The target was the glutamine amidotransferase type-1 domain of GMP synthase from Chlamydia caviae.

Target sequence: NILILDFGSQYTNVLAKKIRLLSVFCEVLTWNTPLEKILQISPSGLIFSGGPHSVYQENSPKVDKEIYNSNIPILGVCYGMQLIARDFGSEVQGGKSEFGYTPIVFYPSELFKGLVDQDAFHTEIRMSHCDSVVIPPKDFFVIASSQHCPIAAIECPEKKLFGLQFHPEVSDSQAVGDKILSNFVKHICQASET

Starting nanobody binder, numbered sequentially: EVQLVESGGGLVQTGGSLRLSCTASGSLLIFIVMGWYRQVPGTQYELVAGILHKRILVYEDSVKGRFTISRDNAKNTLYLQMNSLKPEDTGMYYCAGIGRLAGSGSWGQGTQVTVSS

The predicted pose of the binder on its target:
Amino acid sequence: NILILDFGSQYTNVLAKKIRLLSVFCEVLTWNTPLEKILQISPSGLIFSGGPHSVYQENSPKVDKEIYNSNIPILGVCYGMQLIARDFGSEVQGGKSEFGYTPIVFYPSELFKGLVDQDAFHTEIRMSHCDSVVIPPKDFFVIASSQHCPIAAIECPEKKLFGLQFHPEVSDSQAVGDKILSNFVKHICQASET
Amino acid sequence: EVQLVESGGGLVQTGGSLRLSCTASGSLLIFIVMGWYRQVPGTQYELVAGILHKRILVYEDSVKGRFTISRDNAKNTLYLQMNSLKPEDTGMYYCAGIGRLAGSGSWGQGTQVTVSS
């Protein structure tokens, strides 16, 4: 099963629907769900949703950092990526926005297996963000880059941590988002079908 | 660790041109993204122009058609040709590179560009 922690994204229900279409049980809980409850559920993987907050805002949504030591794979989307990046010592900067279709490059990586096998894959993808990671978090690889977001995706395969600065659940051209979600859920999390 | 050093900034009148250079202490090919960032006092850094995956050129909308990014891999140098300069282009310009691995990126010290009316 996959557990989504909802940080206030307008797309959380779409994300859950996409996961369920992979024949995997998916539950949505609020971001402030106690770590003990998450561990009792023992999900195959976690997804941190996007949200409207800045990671530097007073009282911004956060997680108990011990979740990163649980061996549960985690995918952070937009706000969720920024939270992971900051928790691992990265810098996040607000201001410039990137909206609409923009050039993006995907690099070979665990998260993009089957999408990028050698060298790089170039396309356009819908971006929607106001904050961006400006320094890669320690021990992470940069796995995608766009015009205004040179660090558009990150991964630390050793810790099974992944981040995207775009919404894979938005079904746009080439089904890139669907392939990424399938890869996370099926390959990385090895979630059981229901 | 690759060091980046900018040069070519200065004072120029509106409508003028400048060419910025960024010389690296090693191969530019270690960077998956290279670009020029600028900071106008009181603002955040913004990407002005960049090269993604060694060949895809991207530009901030306000500089399209006026600025051209290029590089010379043999000289380990990244360039920014800035034409038709406006007072709004005034700022500190930084060369930056981002690698695949954490800690493989680098920022230069910056070079000042001042465009007078």

All structures and binding effects described here were predicted by computation, not measured.

## Candidate 1

The binder changes were H to G at position 53, L to R at 101 and A to I at 102. H53 had contacted target V105, Y107, D119, A120 and H122; L101, target F141; and A102, target P136, K138 and F140. The set was flagged for a possible large affinity loss. No reliable complex emerged, leaving the cause unresolved.

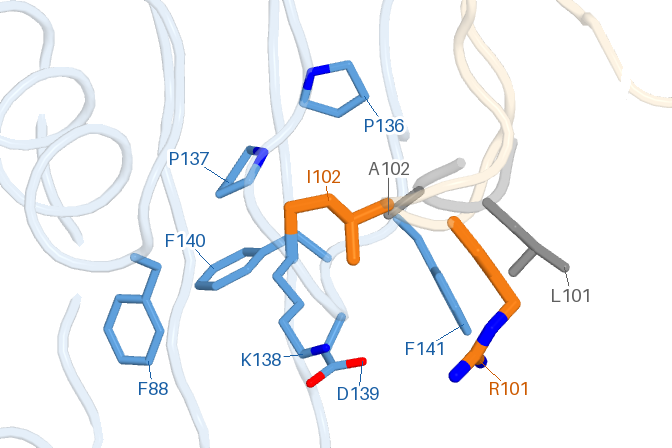
Changes A to I at 102 and L to R at 101 near target P136, K138 and F141, with old side chains gray, new ones orange and target residues blue. Dashes in these pictures mark polar contacts in a single prediction; a bond that most other predictions lack is treated as absent in the text.

## Candidate 2

L to Y at position 52 accompanied V to I at 58. L52 had rested against target S145 and S146, and V58 against target Q147. Where these changes were made, predicted affinity fell sharply. The binding geometry was uncertain; the larger side chains may have crowded this target loop.

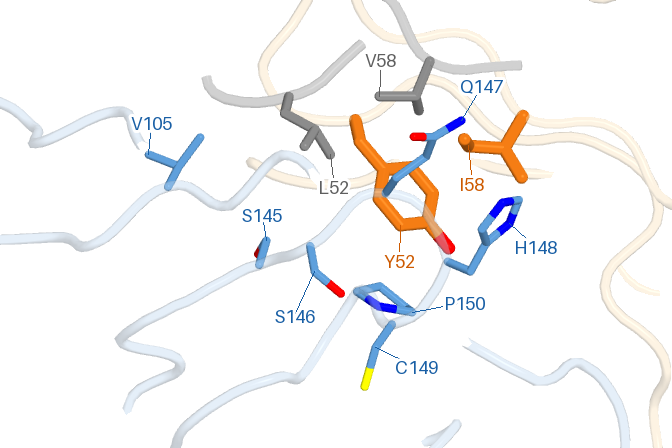
Changes L to Y at 52 and V to I at 58, near target S145, S146 and Q147.

## Candidate 3

This candidate combined I to V at position 32, V to T at 33 and I to R at 56. I32 had touched target Y107 and V142; V33, target P150; and I56, target H122. Against the running best, it ranked lower for predicted binding. V32 lost target V142, T33 traded target P150 for a hydrogen bond to Y107, and R56 added bonds to the target backbone at I104 and T123. The polar gains perhaps failed to repay the lost nonpolar packing.

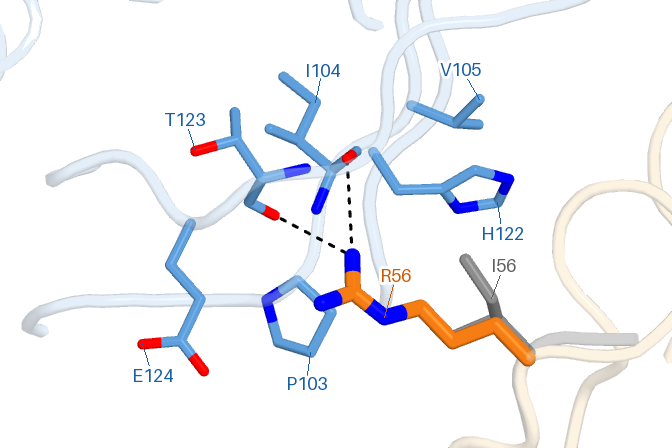
Change I to R at 56, near target P103, I104, H122 and T123.

## Candidate 4

H to D at position 53 replaced a ring that lay against target V105, Y107, A120 and H122 and hydrogen-bonded to D119. Modeling suggested that the binder roughly retained its affinity. D53 still touched target V105 and Y107 and hydrogen-bonded to Y107 and H122, possibly offsetting contacts lost here and elsewhere. The change was not kept.

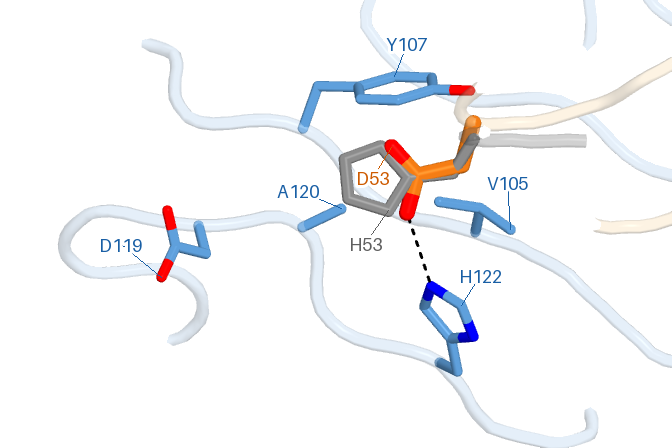
Change H to D at 53, near target V105, Y107 and H122.

## Candidate 5

H to G at position 53 and A to I at 102 altered residues touching the target's Y107 and P136 patches, respectively. After these changes, predicted affinity was far lower, with no dependable structure. Glycine may have sacrificed packing, or branched isoleucine may have fitted poorly.

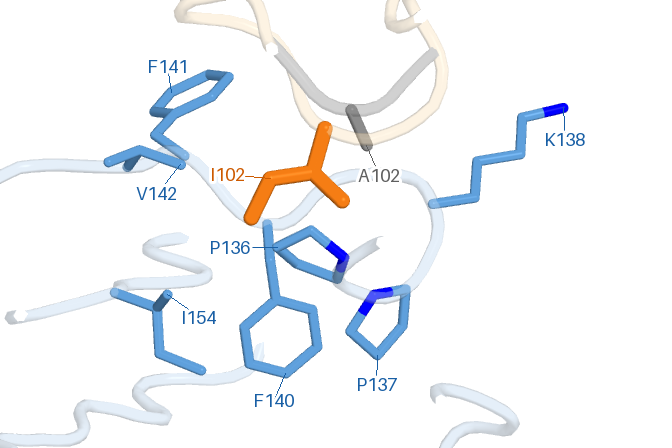
Change A to I at 102, near target P136, F140 and V142.

## Candidate 6

The changes were I to M at position 32, L to I at 52 and L to F at 101. I32 had met target Y107 and V142; L52, target S145 and S146; and L101, target F141. The prediction flagged a possible steep loss of affinity. Although all three stayed hydrophobic, the binder could not be placed reliably, and no single cause was identifiable.

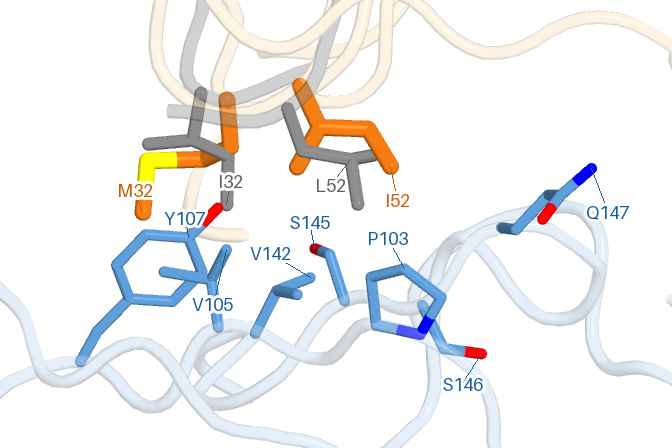
Changes L to I at 52 and I to M at 32, near target Y107, V142 and S146.

## Candidate 7

V to N at position 33 came with R to G at 55. V33 had leaned on target P150, while R55 grazed target H122. With both made, computed affinity dropped steeply. No clear binding mode remained; a polar amide beside proline or a more flexible CDR2 could have been responsible.

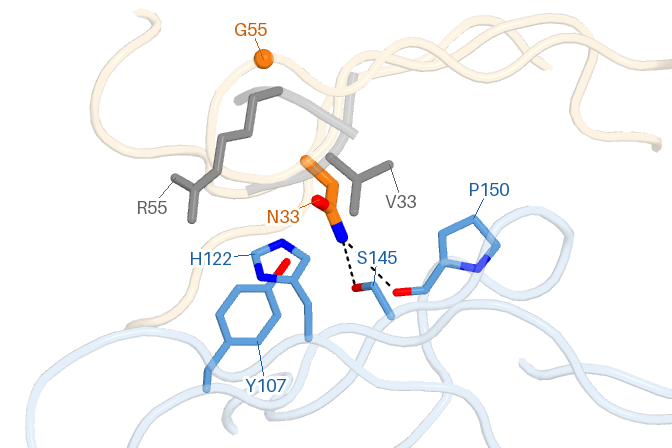
Changes V to N at 33 and R to G at 55, near target P150 and H122.

## Candidate 8

L to I at position 52 reshaped the side chain touching target S145 and S146. Benchmarked against the running best, the variant ranked about equally for predicted binding and was not retained. I52 contacted target Q147 instead, apparently an even exchange between side chains of equal size.

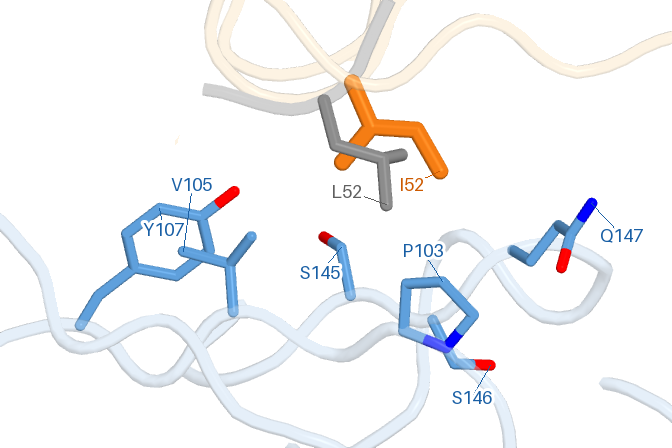
Change L to I at 52, near target S145, S146 and Q147.

## Candidate 9

V to T at position 58 was paired with Y to G at 59. Both old residues had engaged target Q147, V58 by packing and Y59 through its backbone. Modeling suggested that the binder lost much of its affinity. The complex was poorly defined; added polarity or a looser backbone may have disturbed these contacts.

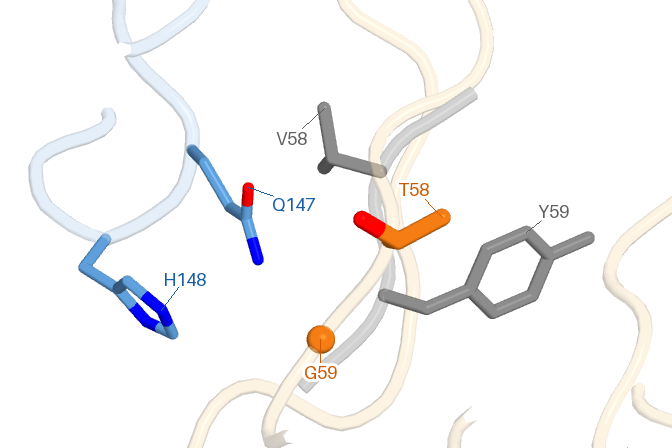
Changes V to T at 58 and Y to G at 59, overlaid on the earlier design's pose near target Q147 and H148.

## Candidate 10

I to P at position 32 replaced a residue that touched target Y107 and V142 and made a backbone hydrogen bond to Y107. After this change, expected affinity was much lower. No trustworthy placement was found, plausibly because proline, which restricts the backbone and lacks an amide hydrogen, distorted CDR1.

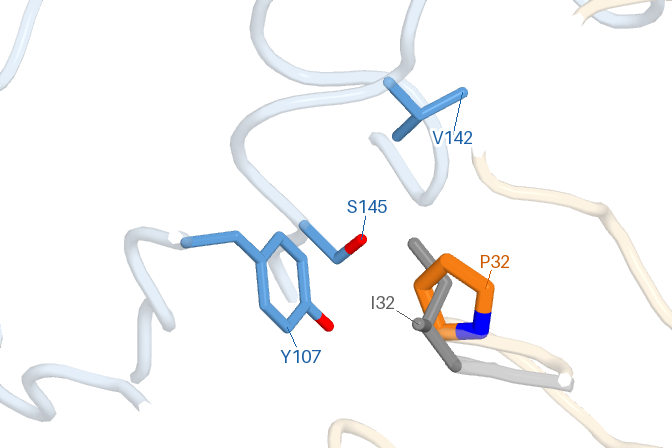
Change I to P at 32, near target Y107 and V142.

## Candidate 11

I to D at position 56 accompanied G to R at 99. I56 had rested on target H122, and G99 had brushed target V142. The pair was flagged as possibly neutral for affinity and was not kept. D56 hydrogen-bonded to target H122 and R99 stayed marginal, suggesting that both sites tolerated charge.

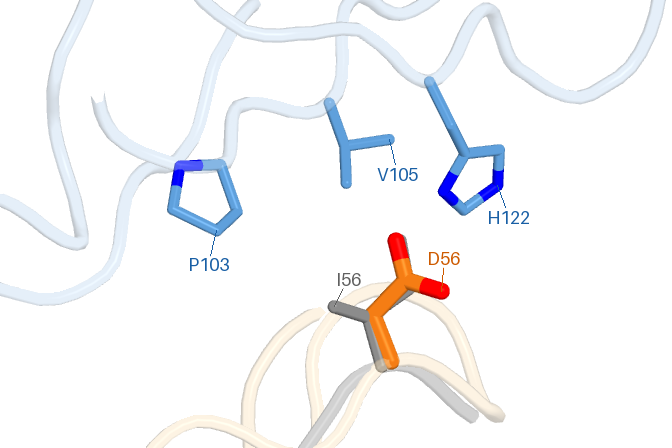
Change I to D at 56, near target P103, V105 and H122.

## Candidate 12

The changes were L to I at position 52, G to A at 99 and A to L at 102. L52 had touched target S145 and S146, G99 had skimmed target V142, and A102 had met target P136 and K138 while bonding to the F140 backbone. Where these were made, predicted affinity climbed, and the candidate became the running best.

L102 kept the backbone bond and nestled against target P136, P137, F140, F141, V142 and I151. I52 shifted to target Q147, and A99 remained peripheral. Since I52 alone had been neutral, filling the hydrophobic pocket was the likeliest explanation, although L102 was not tested separately.

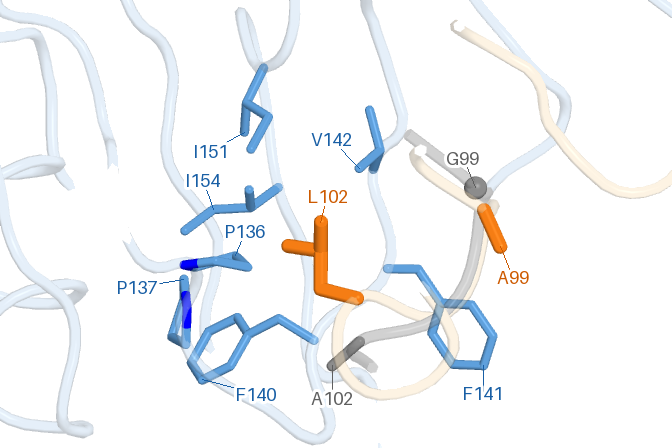
Changes A to L at 102 and G to A at 99, near target P136, F140, V142 and I151.

## Candidate 13

I to Y at position 52 and L to I at 102 replaced residues contacting target Q147 and the hydrophobic pocket, respectively. Compared with the running best, the variant ranked far lower for predicted binding. Y52 gained contacts, including a hydrogen bond to the target S146 backbone, whereas I102 lost target P137, F141 and I151. Branching nearer the backbone may have filled the pocket poorly, though tyrosine's bulk could also have contributed.

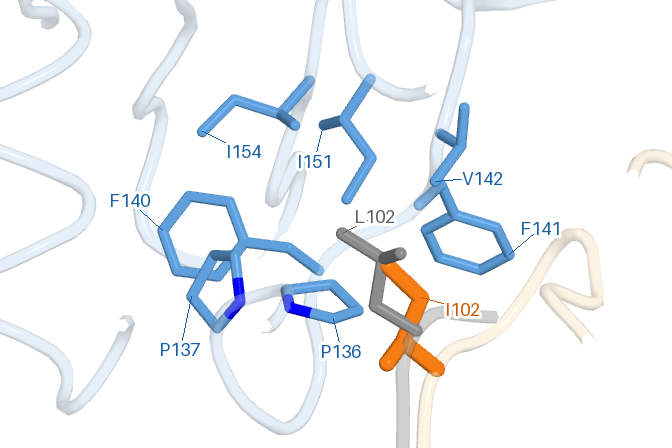
Change L to I at 102, near target P137, F141 and I151.

## Candidate 14

I to M at position 32 came with L to H at 102. I32 had touched target Y107 and V142, and L102 had occupied the pocket. Modeling suggested a large loss of affinity. M32 kept both partners, but H102 packed only against target P136, despite backbone bonds to target D139 and F140. Its polar ring probably suited the pocket poorly, though the changes were not separated.

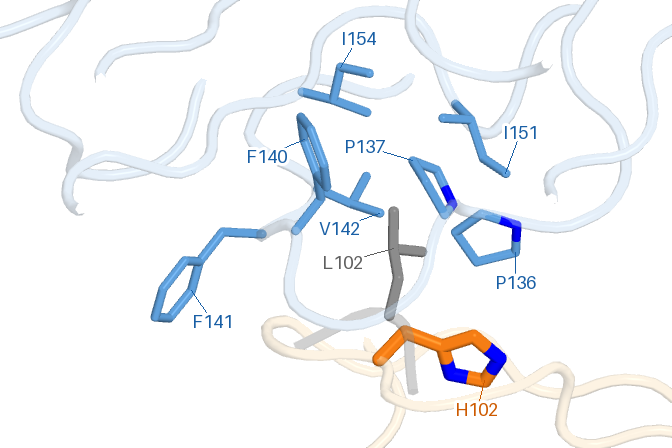
Change L to H at 102, near target P136, F140 and V142.

## Candidate 15

I to V at position 32 was combined with H to D at 53. I32 had contacted target Y107 and V142, and H53 target V105, Y107, A120 and H122. After these changes, predicted affinity was higher, and both were carried forward. V32 lost target V142, while D53 lost target A120 but preserved the hydrogen bond to H122. These contacts did not explain the gain, and D53 alone had been neutral in the starting design.

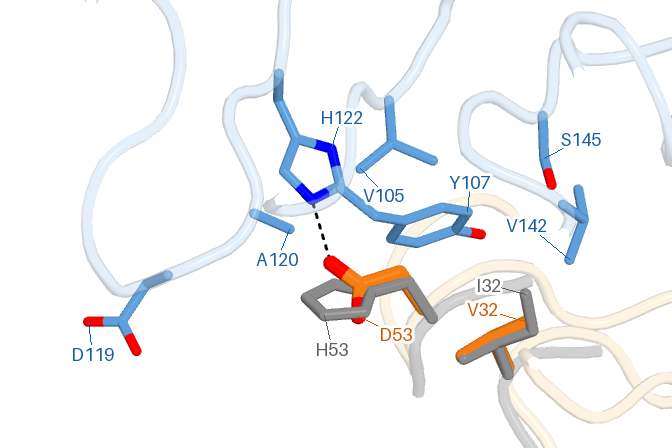
Changes H to D at 53 and I to V at 32, near target Y107, H122 and V142.

## Candidate 16

M to V at position 34 altered a residue without persistent target contact. It was flagged for a possible affinity gain and joined the running best. V34 also stayed off the target, but binder I52 moved from target Q147 to V105 and S146, and binder Q44 hydrogen-bonded to the target G94 backbone. The effect was presumably indirect, perhaps through repacking beneath the binding loops.

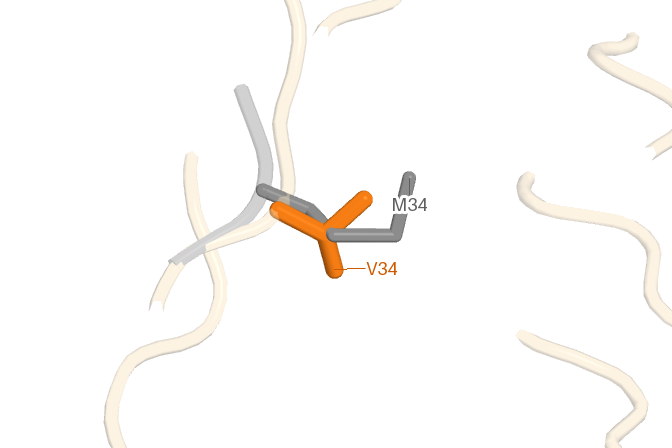
Change M to V at 34, with no target residue near enough to draw.

## Candidate 17

I to V at position 56 accompanied G to N at 105. I56 had lain against target H122, while binder G105 had no stable contact. With both made, modeled affinity rose, and the pair was kept. V56 only grazed target H122, and N105 lightly touched target P136 and I151. Binder G103 gained a backbone hydrogen bond to target K138, suggesting a better-seated CDR3, but neither change could be credited alone.

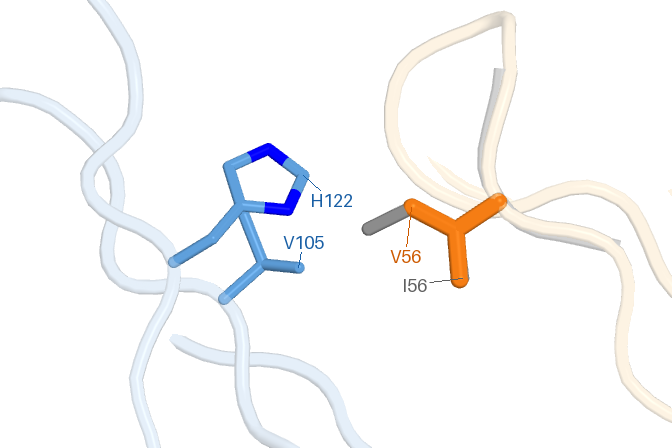
Change I to V at 56, near target V105 and H122.

## Final design

Candidate 17 was the overall best and ranked far above the start for predicted binding. It carried V32, V34, I52, D53, V56, A99, L102 and N105.

Final sequence: EVQLVESGGGLVQTGGSLRLSCTASGSLLIFVVVGWYRQVPGTQYELVAGIIDKRVLVYEDSVKGRFTISRDNAKNTLYLQMNSLKPEDTGMYYCAGIARLLGSNSWGQGTQVTVSS

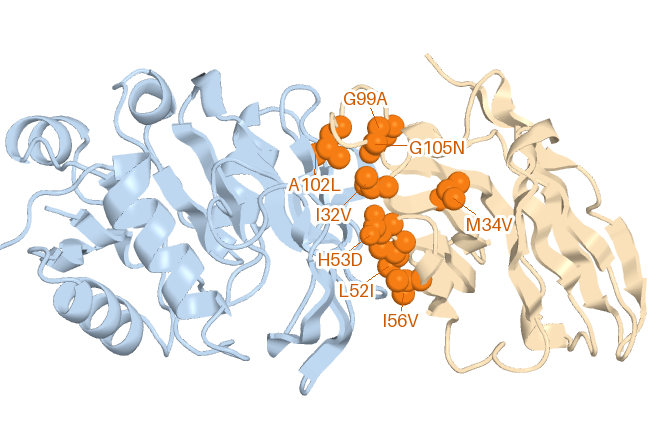
The final complex, with the target pale blue, the binder pale orange and side chains differing from the start as orange spheres.

## What the predictions favored

The predictions favored a CDR3 combining hydrophobic packing with backbone pairing. Binder L102 filled the pocket formed by target P136, P137, F140, F141, V142 and I151, with binder I98 and L101 packing alongside. Binder R100, L102 and G103 bonded backbone to backbone with target V142, F140 and K138, respectively.

Elsewhere, the favored side chains were mostly compact and aliphatic: binder V32 on target Y107, V33 on target P150, I52 on target V105 and S146, V58 on target Q147, and V34 away from the interface. Position 53 accommodated aspartate or histidine hydrogen-bonding to target H122. Binder Q44 and Y45 held target G94 and Q93, and the binder Y59 backbone held target Q147.

The clearest change to avoid was proline at binder position 32. Predictions also disfavored, though only in combinations, isoleucine or histidine at 102, tyrosine at 52, methionine at 32, polar residues at 33, glycine at 53, 55 or 59, and the replacements tried at 58 and 101.